# Substitutions in a minibinder against a bacterial HTH asnC-type protein

The starting design is an 84-residue minibinder that lays a strand and two helices against a bacterial HTH asnC-type domain-containing protein. All structures and outcomes here come from computer prediction, with nothing measured in a lab.

Target: MEEILNLLRANARLSADDIAVMTKKTPDEVRSIIKKLEDEGVILKYAAIVNPEKINGEGASVRAEIEIQVTPEREHGFDAIAERIYRFPQVRALYLMSGSYDLKVIIEGESLQDVAFFVARKLSALEGVRSTKTHFILKTYKENDVVYVSGKTDGREGVTA

Starting design: MFKKMTKENEKLFKEAAKQLGGGLTLDFSPEDVKSKDFDKIVDLEAKINDNLIKFLKSDSPKEDKKYLEKAFKYAKKLEKVKNQ

This is the structural model for those sequences.
């Protein structure tokens, strides 16, 4: 387990110098390790986590959770249809599920109408899709280890660039 | 859901939600997608959901009534489309 990786997971704004002090390494060693983690795909992305309810201009986007049942492929499973789904930019998350439905999709759109027509025209019309069921996400309390409903939580709430 | 409702508002809410299958959802099958009325059904269901969600988030009795009356209006239109 990389000590550096855990520090970055907690605070990605730490500099190589900060991490070097905390890990008893040189800054060049830290930069080399981080570069390796990025090149190997262990670190996928650096992004701030933003609370959209605190952004001026209101009109928080509409988020929805879609349960999808699909016709299974015998030896190839769900990978082909999953790829067709996650390529849509409106799809924020996609999961293969172990229960009564096959795929869970998280969609973000500018309006409830946009989400509804995306589901209708882009997801429900896909070959192999047997049904969709859309639930609208009314409020986010906690996501990705971040609490959204209180300004008094620890200092890990973020603001995006 | 945490929202106090008058008896009248609860009735309107339940009537509008009934056309969605009793919840604030969109449920589509391949048979729905093939219907000539599918775009109209999607539009009306979205409007019902949108107004019911705005009702749930509203702090104003005046806005509560506005959103519920709109949702009820769209639910009546949807009922007619489904009964054709």
């Amino acid at each position: 387990m990389e000590e550096i990786l855990n520090l970055l997971r907690a605070n990605a704004r730490l500099s190589a110098d900060d991490i070097a002090v905390m890990t008893k390494k040189t800054p060049d060693e830290v930069r080399s390790i981080i570069k390796k983690l990025e090149d190997e795909g262990v670190i996928l992305k650096y992004a701030a986590i933003v609370n959209p309810e605190k952004i001026n201009g209101e009109g928080a986007s509409v988020r929805a959770e879609i349960e999808i049942q699909v016709t299974p492929e015998r030896e190839h499973g769900f990978d082909a249809i999953a790829e067709r789904i996650y390529r849509f930019p409106q799809v924020r998350a996609l999961y293969l599920m172990s229960g009564s439905y096959d795929l869970k999709v998280i969609i973000e759109g500018e309006s409830l109408q946009d989400v509804a027509f995306f589901v209708a025209r882009k997801l429900s019309a896909l070959e192999g899709v047997r049904s969709t069921k859309t639930h609208f996400i009314l409020k986010t309390y906690k996501e990705n280890d971040v609490v959204y409903v209180s300004g008094k939580t620890d200092g890990r709430e973020g603001v995006t660039a | 859901m945490f929202k106090k409702m008058t008896k009248e508002n609860e009735k309107l809410f339940k009537e509008a939600a009934k056309q969605l299958g009793g919840g604030l959802t969109l449920d589509f099958s391949p048979e729905d997608v093939k219907s000539k009325d599918f775009d109209k059904i999607v539009d009306l269901e979205a409007k019902i959901n949108d107004n019911l969600i705005k009702f749930l988030k509203s702090d104003s009795p005046k806005e509560d009534k506005k959103y519920l009356e709109k949702a009820f209006k769209y639910a009546k239109k949807l009922e007619k489309v489904k009964n054709q």

Binder L26 and F28 pair their backbones with target strand residues T134 and T132. Binder V33, on helix 2, rests against target S124 and A125, while helix 3 runs along target L112, Q113, A116, F117 and A120. Each mutant is compared with the parent sequence, the best design so far.

## D27->L + K47->E

What happens when the binder's strand loses a negative charge and helix 3 gains one?

Result: The mutant is expected to be a weaker binder. L27 lies against target K133 as the aspartate did, and E47 turns a glancing contact with target Q113 into a hydrogen bond. Removing an acid beside a lysine may be costly, but neither substitution is tested alone.

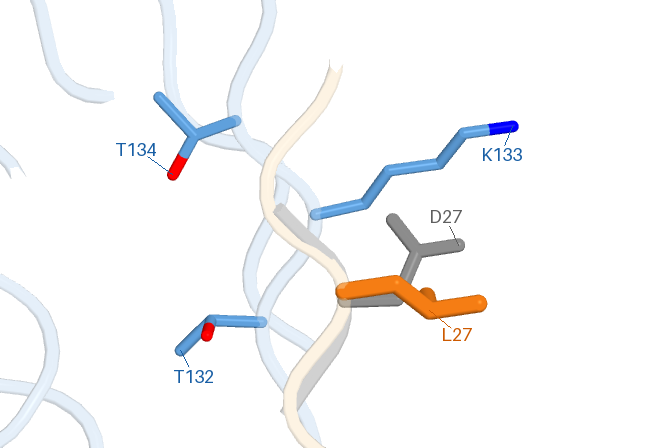
D27->L beside target T132, K133 and T134, with the old side chain gray, the new one orange and the target's residues blue. Here and below, any dashes link polar atoms that lie close in one sampled model; the text follows the consensus of the predictions, so the two can differ.

## S29->T + N49->A

What about threonine in a binder loop and alanine on helix 3?

Result: A stronger binder is expected, and both substitutions enter the parent sequence. T29, like serine, only grazes target R130. A49 keeps target L112 but loses F136, and binder D27 gains a salt bridge to target K133. A small nonpolar residue may suit this hydrophobic patch better than an amide, though either substitution could be responsible.

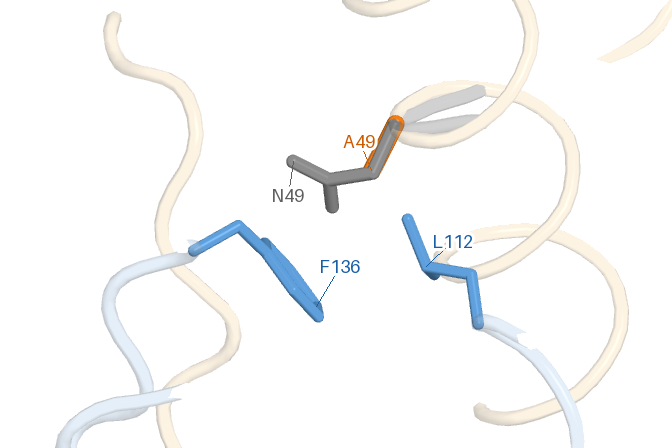
N49->A with target L112 and F136.

## V33->I + L56->I

Does isoleucine at these two helical positions matter?

Result: Predicted binding is about the same, so the parent sequence stays. I33 covers target S124 and A125 as valine did, and binder position 56 still only brushes target L138.

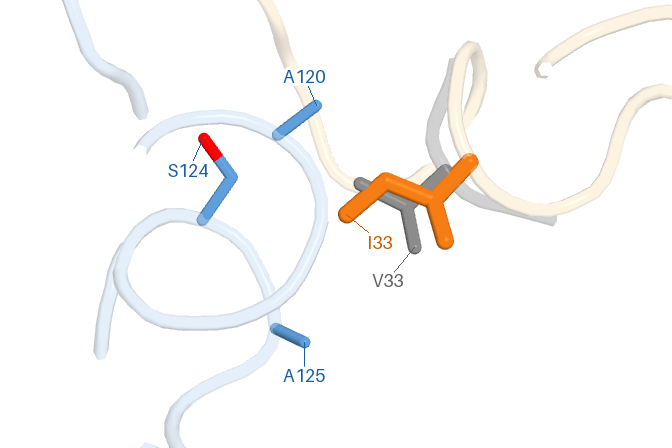
V33->I near target A120, S124 and A125.

## D43->Q + A46->L

How does helix 3 take a neutral amide and a larger hydrophobic residue?

Result: This mutant is expected to be a much weaker binder. Q43 gives up the aspartate's hydrogen bond to target Q113 and its contact with F117. L46 reaches beyond target Q113 to L112 and A116, while binder L26 loses A116. The added bulk may disturb a close fit.

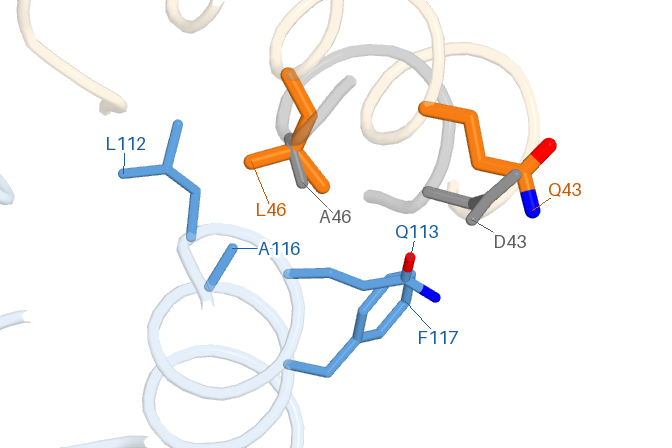
D43->Q + A46->L among target L112, Q113, A116 and F117.

## F28->S + D43->S

What if serine replaces both a ring and an acid?

Result: Expected binding falls sharply. S43 preserves the aspartate's contacts. S28 keeps its backbone bond to target T132 but loses V119 and A120, which suggests that strand pairing cannot make up for the missing ring.

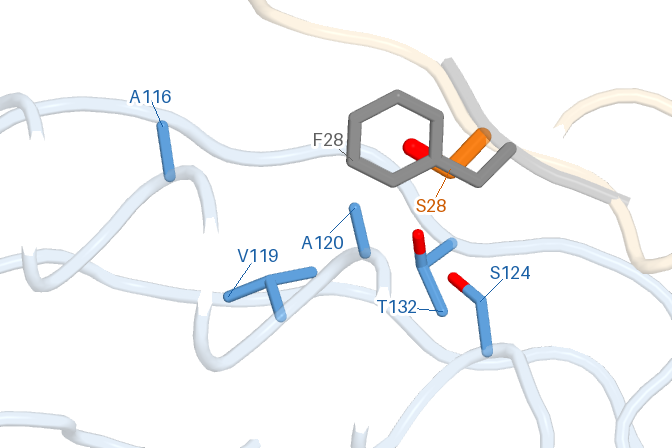
F28->S with target V119, A120 and T132.

## V42->I + D50->N

What do two conservative substitutions on helix 3 do?

Result: A far weaker binder is expected. I42 still meets target A116, F117 and A120, and N50 still meets L112. Elsewhere, binder T25 loses target T134, V33 loses target A125, and D27 loses its salt bridge. The extra methyl group might shift the binder, but the local contacts do not explain the drop.

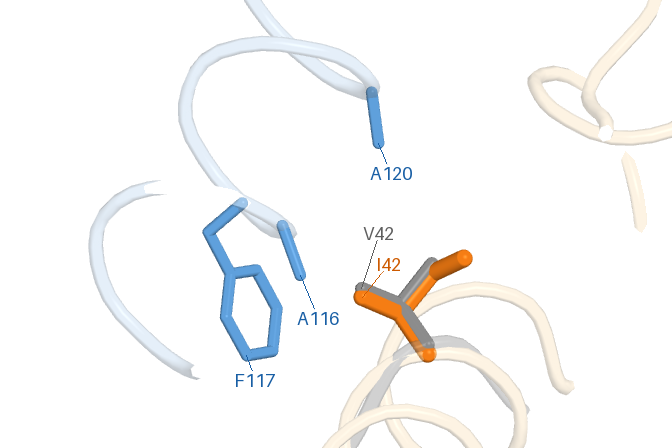
V42->I facing target A116, F117 and A120.

## L26->M + D43->Y

How do methionine on the strand and tyrosine on helix 3 fare?

Result: The mutant is expected to bind about as well as the parent sequence, which is retained. M26 keeps the leucine's contacts and adds packing against target T134. Y43 stays against target F117 and hydrogen-bonds to Q113 through backbone. Both positions appear to allow some variety.

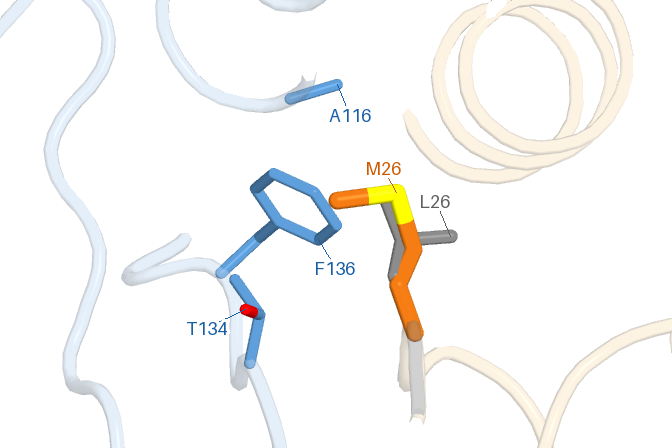
L26->M beside target A116, T134 and F136.

## V33->Y + D43->H

What follows from putting rings on helices 2 and 3?

Result: The pair is expected to make a much weaker binder. Y33 hydrogen-bonds to target S124 but leaves A125, and binder D27 loses its salt bridge. H43 holds on to target Q113 and F117, so an oversized tyrosine seems the likelier cause.

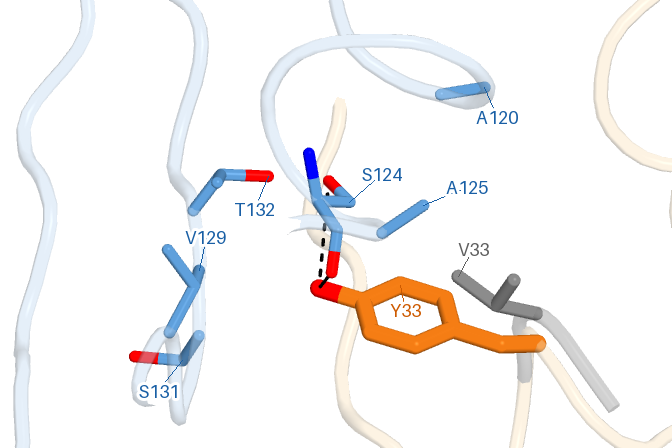
V33->Y near target A120, S124, A125 and V129.

## T25->M + V33->I

What if a loop methionine accompanies isoleucine at position 33?

Result: Predicted binding is far weaker. M25 keeps target K133 and H135 but loses T134, I33 loses target A125, and the salt bridge from binder D27 disappears. Since I33 was tolerated alongside I56, suspicion falls on replacing the short, branched threonine next to the strand.

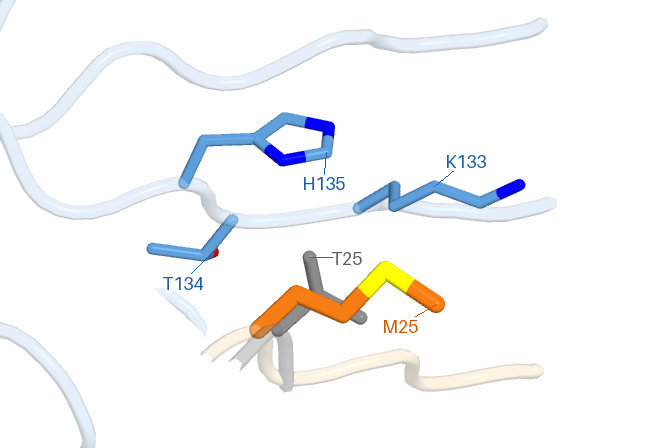
T25->M with target K133, T134 and H135.

## D27->H + F28->W

How does the strand respond to histidine and tryptophan side by side?

Result: This mutant is expected to be a stronger binder and becomes the parent sequence. W28 keeps the phenylalanine's contacts and adds target A116, which binder L26 gives up. The larger ring plausibly fills this hydrophobic site better, although its effect is not isolated. H27 rests on target K133 without a salt bridge, so that bridge appears dispensable.

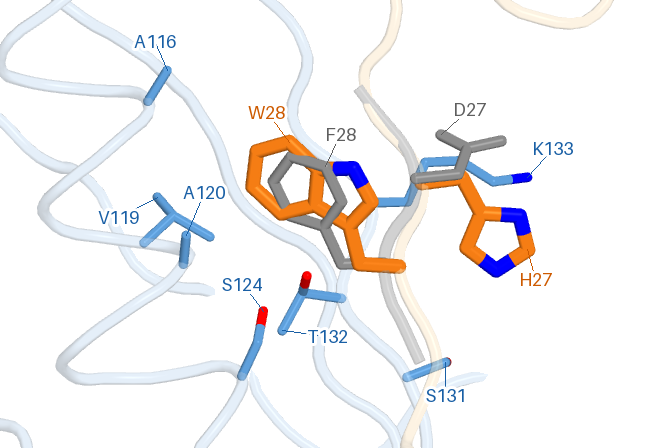
D27->H + F28->W among target A116, V119, A120, T132 and K133.

## F38->Y + A46->F

What do an added hydroxyl and an added ring bring to helix 3?

Result: A much weaker binder is expected. Y38 adds a hydrogen bond to the backbone of target A120, and F46 adds contact with target L112. However, binder W28 loses target A116, and D39 loses both target F117 and its salt bridge to R121. Bulk at position 46 may again be displacing the helix.

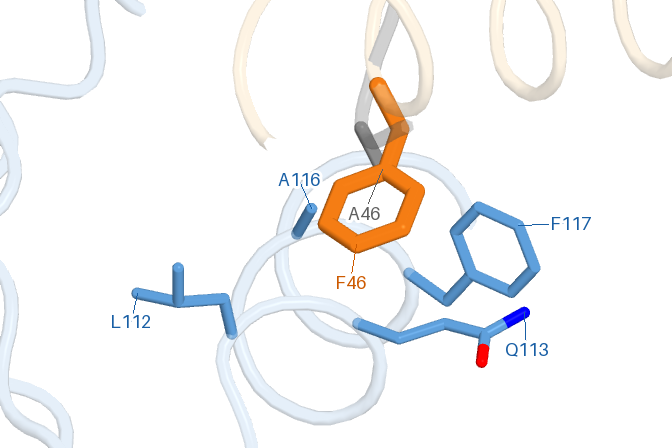
A46->F facing target L112, Q113, A116 and F117.

## L26->Q + F38->M

What happens with glutamine on the strand and methionine on helix 3?

Result: The mutant is expected to bind far more weakly. In the parent sequence, L26 lies against target F136 and F38 against target A120. The mutant cannot be placed reliably, so lost hydrophobic packing is only a possible explanation.

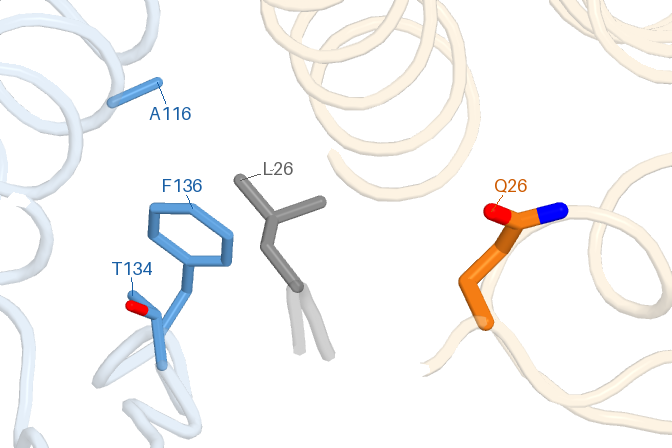
L26->Q laid onto the parent sequence's pose, beside target A116, T134 and F136.

## L26->V + A46->L

What if position 26 shrinks while position 46 grows?

Result: Expected binding drops steeply. V26 keeps the strand pairing and target F136, while L46 adds target A116. Binder V33 loses target S124 and A125, and D39 loses target F117. All three mutants enlarging A46 fare badly, suggesting limited room, though each carries a second substitution.

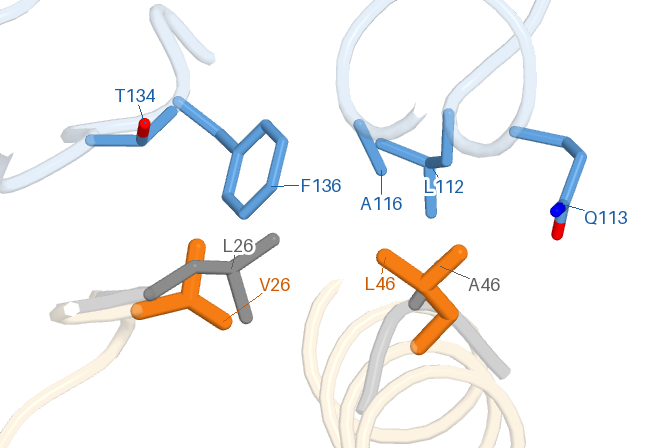
L26->V + A46->L with target Q113, A116, T134 and F136.

## A49->R + K57->L

Does moving a positive charge along helix 3 change anything?

Result: This is expected to be a far weaker binder. Previously A49 touched target L112 and K57 skimmed target L138; now there is no trustworthy pose to read. A long, charged arginine may fit poorly beside hydrophobic target L112 and F136.

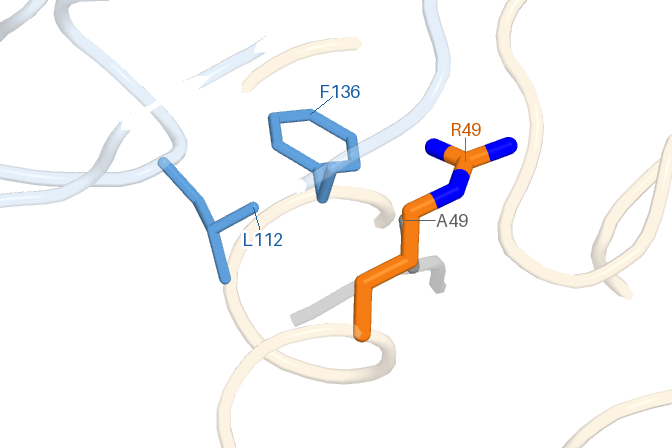
A49->R near target L112 and F136.

## W28->Y + P61->E

What about tyrosine on the strand and glutamate on helix 4?

Result: A weaker binder is expected. Y28 keeps target A120 and the backbone bond to T132 but loses A116 and V119. Binder position 61 makes no lasting target contact either way, pointing to the smaller, more polar ring as the probable cause.

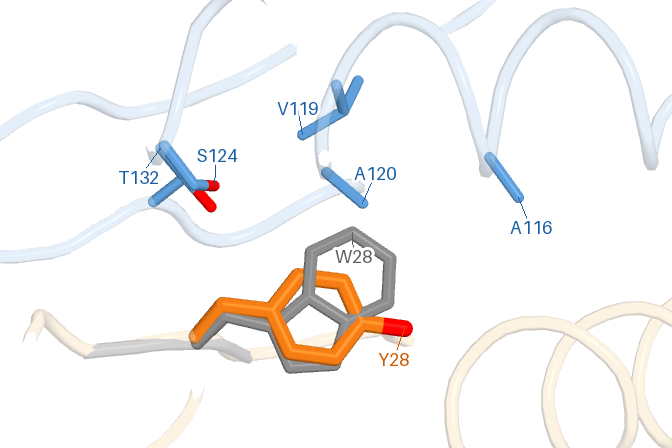
W28->Y with target A116, V119, A120 and T132.

## The final design and what the target favors

The best design carries D27->H + F28->W + S29->T + N49->A. It is expected to be a stronger binder than the starting design, and its interface is predicted with confidence.

Final design: MFKKMTKENEKLFKEAAKQLGGGLTLHWTPEDVKSKDFDKIVDLEAKIADNLIKFLKSDSPKEDKKYLEKAFKYAKKLEKVKNQ

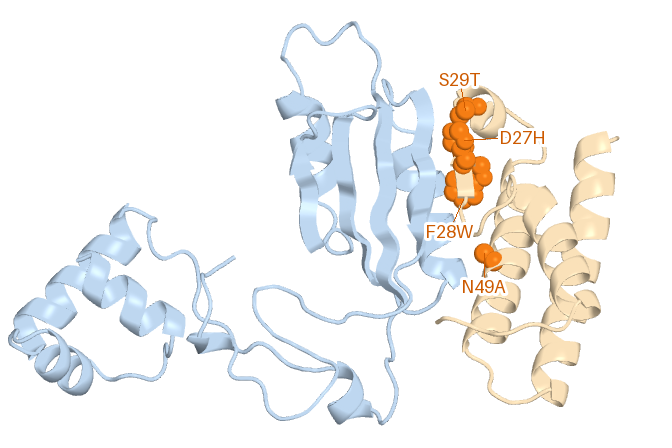
The whole complex, with the target pale blue, the binder pale orange and side chains that differ from the start as orange spheres.

The predictions favor a binder strand paired with target T132 and T134, bearing leucine or methionine at position 26 and a large hydrophobic ring at 28 against target A116, V119 and A120. They favor compact helical side chains, namely V33 (or isoleucine), V42, A46 and A49, along with T25 in the loop. Binder F38 and I53 extend the hydrophobic contact, D39 pairs with target R121, and position 43 engages target Q113 and F117.

They disfavor bulk at binder position 46 and serine or tyrosine at 28, and possibly methionine at 25, glutamine at 26, tyrosine at 33 and arginine at 49. Because the substitutions come in pairs, each single-position preference remains an inference.